Designing a Minibinder for a MarR Family Transcriptional Regulator

The target, a MarR family transcriptional regulator from Pseudomonadota: MGASPAQNEDNEQDLRLLDEQLCFSLYTATHRIIRAYRPLLEPLGLTYVQYLVMLVLWEKAPRSVGELGSELHLDSGTLTPLLKRMEQAGLVVRERDSEDERRVLISVTDEGLDLQHKSSEIHEAMLCQVELTRPEALALRERIMALADTLRQA

The starting binder, 92 residues long: SVSEEELERIEKRFYRVPYGVALLDDDIPFLKTEEEKEEWRRKAEELRKALEEFYNYLMRVAKEKGNIYVYLLGVVVYAMLVVLGELEKEVN

Modelled complex:
């Protein structure tokens, strides 16, 4: 936040160029990280987005479709076909909530729970591929979140 | 300036777009028939149109309001369009 009024246009142009490079680099890294999960998840019968659903459910289940959507930033129109495929694969069960028939609750089957112990192995394999230790990955995550917060308030 | 209500709408929509690309990407290994590939292409075209509309909206808001945060969100949406194009080439 050290830019002076006398230097605003030069600083703004420099910031735009740097920000464009950072954003491109961050999205490129994001896409490549997502693709790197594919060979780790394929033996488990999971796509990347299905894996994210399982992570939420392993933390706490049952969850409504609405609660899953809030956690994953997905609407029910997108989630419902995904969850039907996961149910057909034997990983989750979809049931109407007996207390509110407008809600569908998602729980994890025994087969879906059996996959949970693999999640730490997947996490460690990803850290190895990106050549980060666990503390380094945490610090990077914190720095990225701090950057996002700073930019939102600018 | 961009109102907090408008920023919240922008961010809610923005958080969903990477999942659109990820879902299409996830489907690629399972496309076996030409009919399945054509359905995938239809979904990809729908996503492309939505991303282009969102990109144009974000760029307009960023320019009109002088908001660098909204501008940067637009740059990320543009990068998603680039990735979507790469996926379309893979399915061809």

The binder meets the target through its first and third helices. The site includes a nonpolar patch around target Val49, Leu52 and Leu74, a helix bearing Asp19, Glu20, Cys23 and Tyr27, and the positively charged Arg35, Arg38 and Arg152. All structures and binding outcomes here come from a model, not from measurement. Each design is made from and compared with the parent, meaning the best design so far.

Problem. Binder Leu72 touches target Asp19, Cys23 and Leu151, binder Val75 touches target Glu20, and binder Glu90 forms a salt bridge with target Arg35. Which way does predicted affinity move with L72D, V75E and E90D?

Solution. It stays about level, and the parent is kept. Binder Asp90 preserves the salt bridge, while Asp72 and Glu75 sit near target Asp19 and Glu20. Like charges should repel, so the contacts do not explain this tolerance.

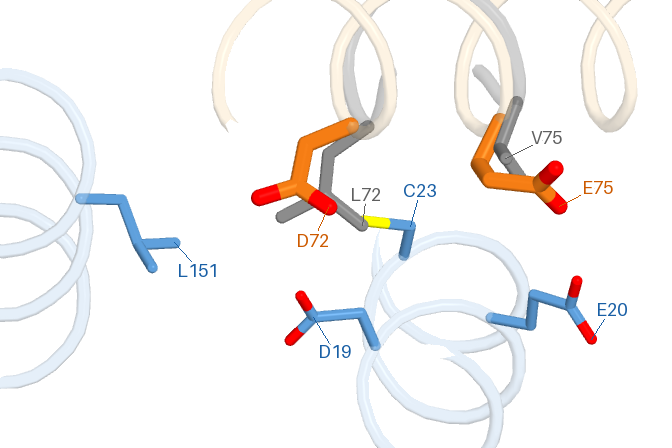
L72D and V75E near target Asp19, Glu20, Cys23 and Leu151, with old side chains gray, new ones orange and target residues blue. Dashes in these pictures mark polar contacts in a single prediction; a bond that most other predictions lack is treated as absent in the text.

Problem. Binder Asp25 forms salt bridges with target Arg35 and Arg38, and binder Ala79 rests against target Tyr27. How do D25Y and A79N change predicted affinity?

Solution. They probably lower it greatly, and the parent stays. The complex cannot be modelled reliably. Losing the acid's charge and crowding a close contact are both plausible causes.

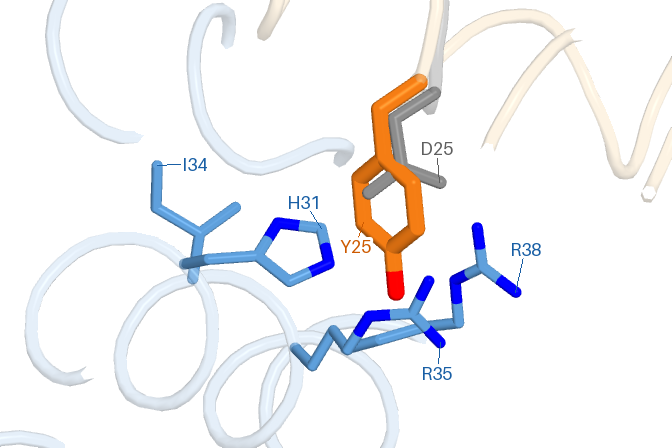
D25Y near target His31, Ile34, Arg35 and Arg38.

Problem. Binder Met80, on the third helix, lies against target Tyr27. What is the net effect of M80W on predicted binding?

Solution. Essentially none, so the parent stays. The tryptophan touches target Thr30 instead, and more neighboring contacts disappear than form. The larger side chain seems to rearrange the fit without improving it.

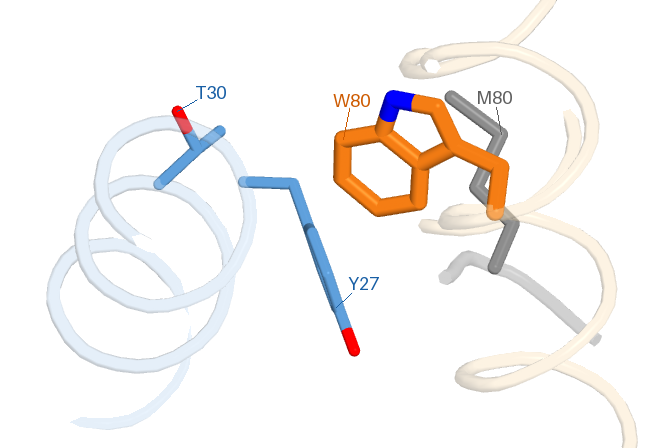
M80W near target Tyr27 and Thr30.

Problem. Binder Tyr19 nestles among target Val49, Leu52, Leu72 and Leu74, hydrogen bonding to the backbone of that Leu72. The binder's own Leu72 touches target Asp19, Cys23 and Leu151. Is binding predicted to be better with Y19W and L72A?

Solution. Yes, better, and this design becomes the parent. Binder Trp19 keeps the tyrosine's partners and hydrogen bond, while Ala72 only grazes target Cys23. The broader ring may fill the nonpolar patch more fully, though either substitution could be responsible.

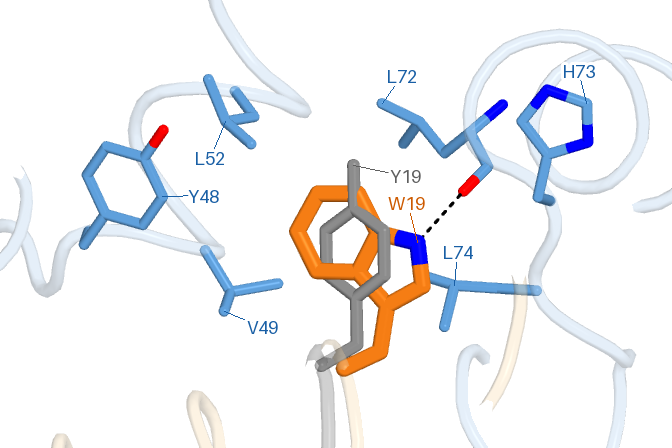
Y19W near target Tyr48, Val49, Leu52, Leu72, His73 and Leu74.

Problem. Binder Leu23, a helical turn beyond Trp19, contacts target Val49. In which direction does L23R move predicted affinity?

Solution. Sharply downward, so the parent stays. No dependable binding arrangement emerges. Arginine probably brings a long, charged side chain into a nonpolar spot that cannot compensate it for shedding water.

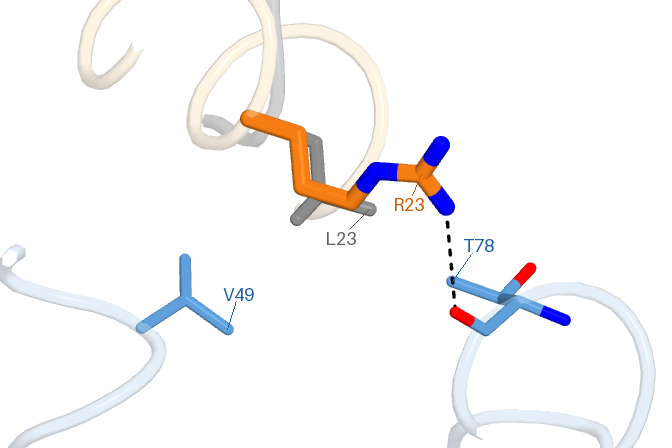
L23R near target Val49 and Thr78.

Problem. Binder Ala22 grazes target Val49, binder Tyr71 now only brushes target Arg16, and binder Gly66, in a loop, has no lasting target contact. How do A22V, G66N and Y71R change predicted affinity?

Solution. They probably raise it, and all three pass into the new parent. Binder Val22 reaches target Ile34, and binder Arg71 forms a salt bridge with target Glu20, despite the like charge of target Arg16 nearby. Binder Asn66 makes no lasting contact. The added packing and charge pairing may both help, but neither is tested alone.

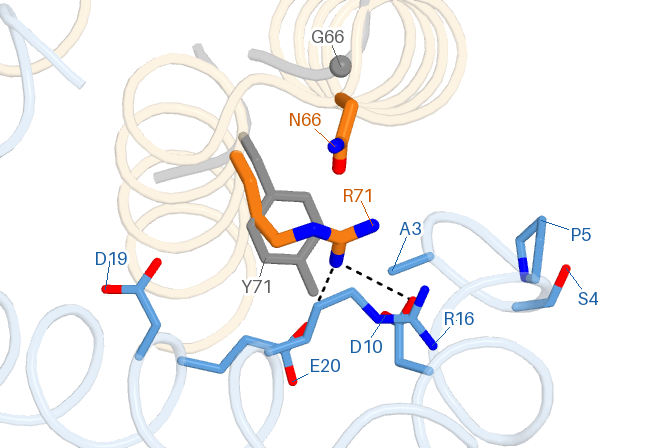
Y71R and G66N, with target residues including Arg16, Asp19 and Glu20.

Problem. Binder Pro18, in the first helix, makes no consistent contact with the target. What net effect does P18F have on predicted binding?

Solution. A large net gain, making this the parent. Binder Phe18 settles against target Tyr27 and Thr30, and binder Trp19 adds a hydrogen bond to the backbone of target His73. The ring likely covers unused surface. Replacing proline, which lacks a backbone hydrogen bond donor, may also steady the helix.

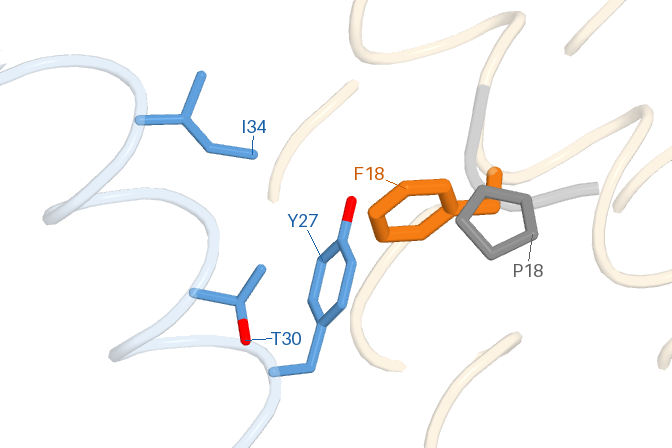
P18F near target Tyr27, Thr30 and Ile34.

Problem. Binder Val75 lies against target Glu20 and Phe24. Is the binder expected to bind better with V75I?

Solution. No, about the same, and the parent stays. Isoleucine keeps these partners and also reaches target Cys23. The extra carbon apparently fits but buries too little to matter.

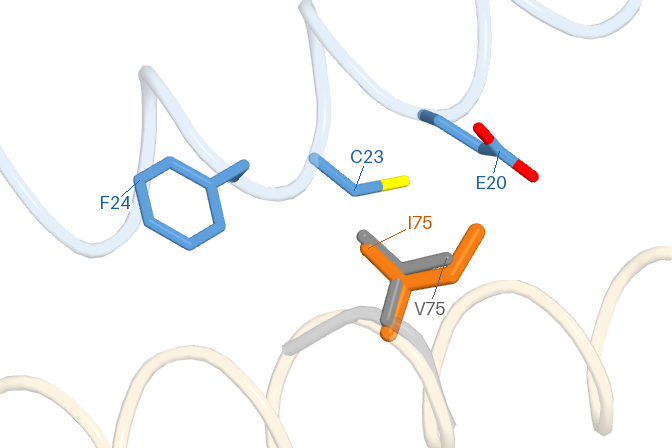
V75I near target Glu20, Cys23 and Phe24.

Problem. Binder Trp19 covers target Val49, Leu52 and Leu74 and hydrogen bonds to the adjacent backbone. Binder Ala72 grazes target Cys23 and Leu151, and binder Ala79 touches target Phe24 and Tyr27. Which way does predicted affinity go with W19T, A72L and A79G?

Solution. Downward, so the parent stays. Binder Thr19 retains only target Leu74, and binder Gly79 scarcely reaches its aromatic neighbors. Binder Leu72 makes fuller contact around target Cys23, but that apparently cannot offset the packing and hydrogen bonds lost elsewhere.

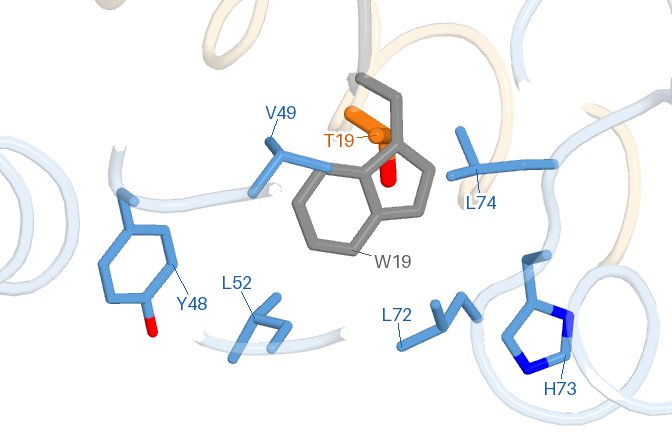
W19T near target Tyr48, Val49, Leu52, Leu72, His73 and Leu74.

Problem. Binder Ala72 sits lightly by target Cys23 and Leu151, binder Val75 touches target Glu20 and Phe24, and binder Glu90 pairs with target Arg35. How do A72K, V75M and E90L change predicted affinity?

Solution. They probably lower it, and the parent stays. Binder Lys72 gains a salt bridge with target Asp19, but binder Leu90 cannot pair with target Arg35, and binder Met75 loses target Phe24. Several other packing contacts also go, and together these losses may outweigh the new bridge.

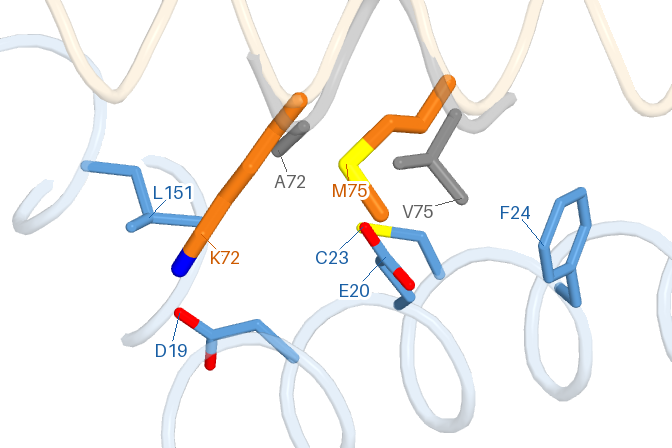
A72K and V75M near target Asp19, Glu20, Cys23, Phe24 and Leu151.

Problem. Binder Phe30 rests on Thr47 in a target loop. What is the net effect of F30M on modelled binding?

Solution. No appreciable effect, so the parent stays. Methionine only skims the threonine, while binder Asp27 gains a salt bridge with target Arg85. Either the ring contributes little or the two changes cancel.

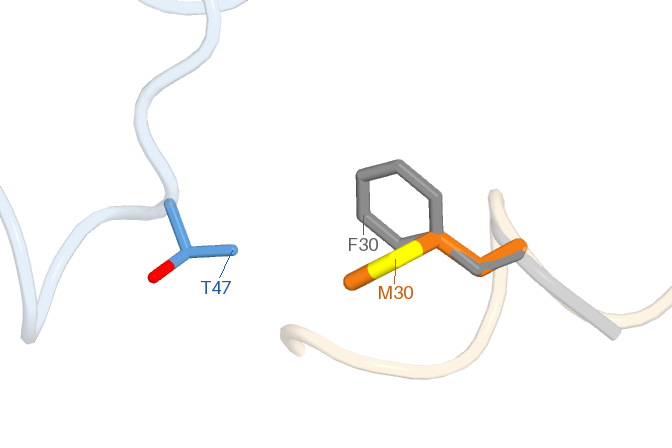
F30M near target Thr47.

Problem. Binder Ala72 grazes target Cys23 and Leu151, binder Val76 touches target Cys23 and Tyr27, and binder Met80 also meets Tyr27. Is binding predicted to be better with A72H, V76Q and M80Y?

Solution. No, much worse, and the parent stays. Binder His72 touches target Asp19, Cys23 and Leu151, and binder Tyr80 keeps target Tyr27. However, binder Gln76 and Phe18 both lose that tyrosine. A polar glutamine in this snug seam is a plausible cause, though the added rings could also disturb the fit.

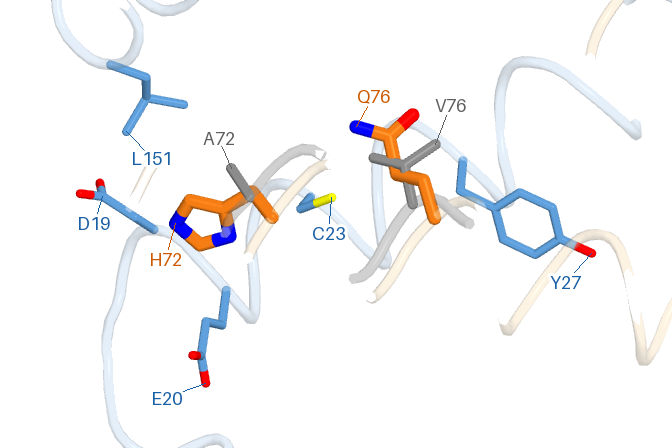
A72H and V76Q near target Asp19, Glu20, Cys23, Tyr27 and Leu151.

Problem. Binder Glu11 forms a salt bridge with target Arg152, and binder Val22 touches target Ile34. In which direction do E11A and V22F move predicted affinity?

Solution. Steeply downward, so the parent stays. Binder Ala11, Glu4 and Leu7 all let go of target Arg152. Binder Phe22 reaches target Tyr27 and His31 as well as Ile34, but binder Phe18 loses target Thr30. Both the lost attachment and crowding between rings may contribute.

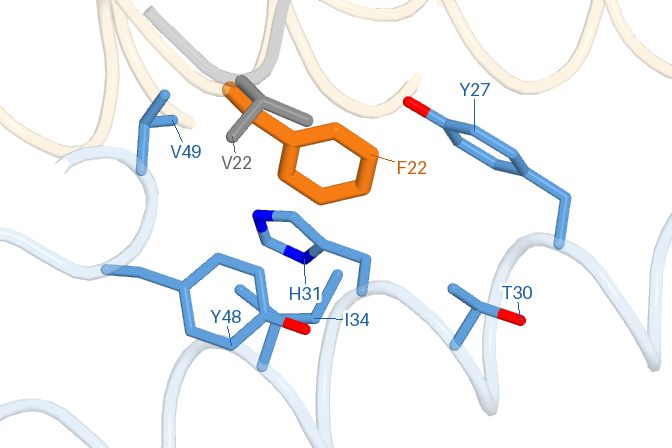
V22F near target Tyr27, Thr30, His31, Ile34, Tyr48 and Val49.

Problem. Binder Leu7 leans on target Arg152, binder Phe18 touches target Tyr27 and Thr30, and binder Asp25 pairs with target Arg35 and Arg38. How do L7W, F18W and D25N change predicted affinity?

Solution. They probably lower it a great deal, and the parent stays. Binder Trp18 keeps the same partners, but binder Trp7, Glu4 and Glu11 lose target Arg152. Binder Asn25 hydrogen bonds to target Arg38 but, being neutral, forms no salt bridge. Although binder Glu90 picks up that arginine, weakening both charged regions likely costs more.

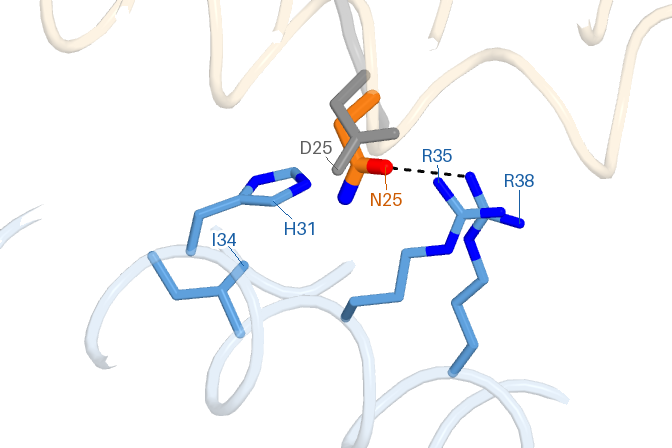
D25N near target His31, Ile34, Arg35 and Arg38.

Problem. Binder Met59, on the second helix, has no persistent target contact. What net effect does M59F have on predicted binding?

Solution. Little or none, so the parent stays. Phenylalanine does not engage the target either, and the small contact shifts along the third helix seem unimportant.

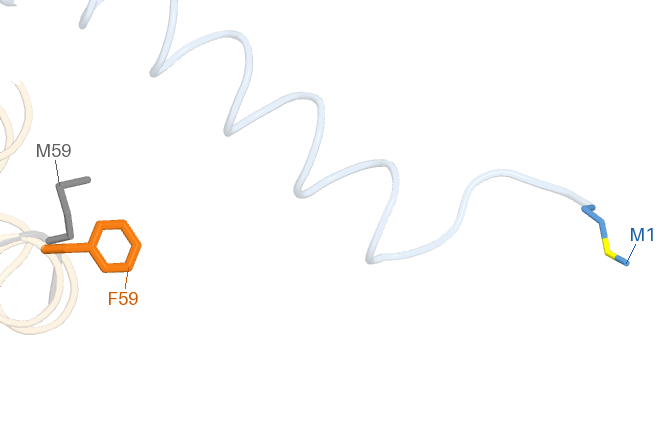
M59F shown with target Met1.

Problem. Binder Asp25 bridges target Arg35 and Arg38, while binder Leu87 brushes target His31 and Arg35. Is the binder expected to bind better with D25K and L87R?

Solution. No, far worse, and the parent stays. Binder Lys25 hydrogen bonds to target His31, but the salt bridges are gone, and binder Arg87 lies close to target Arg35. Both substitutions bring positive charge to an already positive patch, so repulsion is a likely factor.

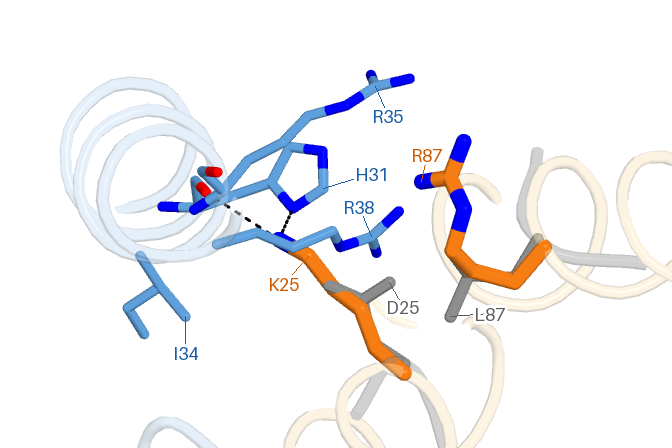
D25K and L87R near target His31, Ile34, Arg35 and Arg38.

Problem. Binder Glu11 pairs with target Arg152, binder Asp25 pairs with target Arg35 and Arg38, and binder Val82 grazes target Phe24. Which way does predicted affinity move with E11A, D25A and V82I?

Solution. Far downward, so the parent stays. Binder Ile82 sits more firmly on target Phe24, but binder Ala25 keeps only a backbone hydrogen bond to target Arg38, and the first helix releases target Arg152. The extra packing apparently cannot replace the salt bridges.

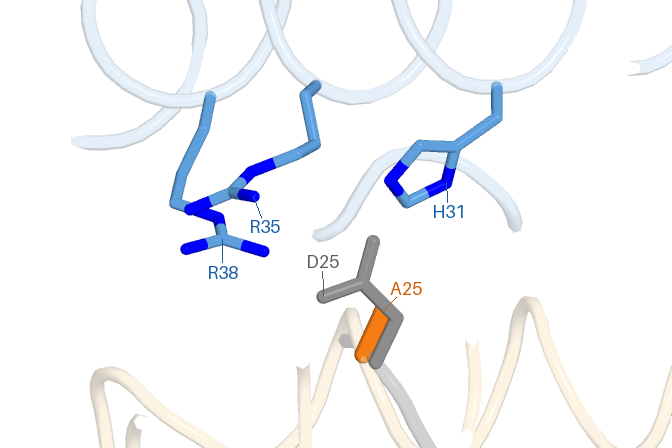
D25A near target His31, Arg35 and Arg38.

The best design carries P18F, Y19W, A22V, G66N, Y71R and L72A. Its interface is modelled with confidence, and it is predicted to bind far better than the starting binder.

Its sequence: SVSEEELERIEKRFYRVFWGVVLLDDDIPFLKTEEEKEEWRRKAEELRKALEEFYNYLMRVAKEKNNIYVRALGVVVYAMLVVLGELEKEVN

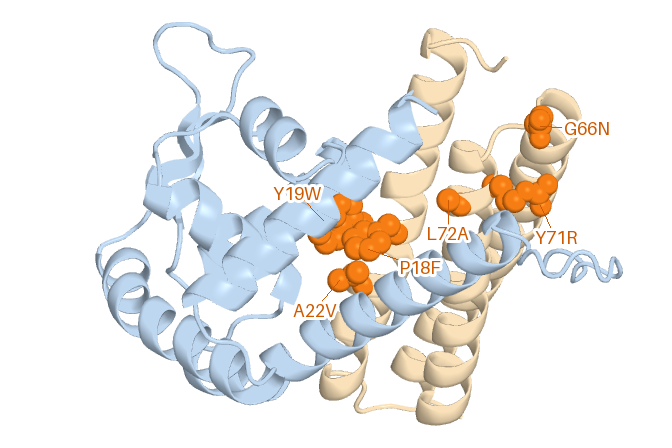
The final complex, with the target pale blue, the binder pale orange and side chains that differ from the start as orange spheres.

The predictions favor a nonpolar core on the binder's first helix. Phenylalanine at 18, against target Tyr27 and Thr30, has the clearest support, as does keeping leucine rather than arginine at 23, beside target Val49. The best design also has tryptophan at 19, which combines packing with hydrogen bonds to the target backbone, and a compact valine at 22. On the third helix, small or medium nonpolar side chains at 75, 76 and 79 follow the target's surface around Cys23, Phe24 and Tyr27, with alanine nearby at 72.

Around this core, the predictions favor acids facing the target's arginines: binder Asp25 for Arg35 and Arg38, Glu11 and Glu4 for Arg152, and an acid at 90 for Arg35. Binder Arg71 supplies the opposite pairing with target Glu20, and binder Asp26, never varied, hydrogen bonds to target Thr47 and the backbone beyond it. Every design that replaces Asp25 or Glu11 is predicted to bind far worse, although each carries other substitutions too. The predictions argue against removing those acids, adding positive charge near target Arg35, putting polar side chains at 23, 76 or 79, and gaining new contacts at the expense of established ones.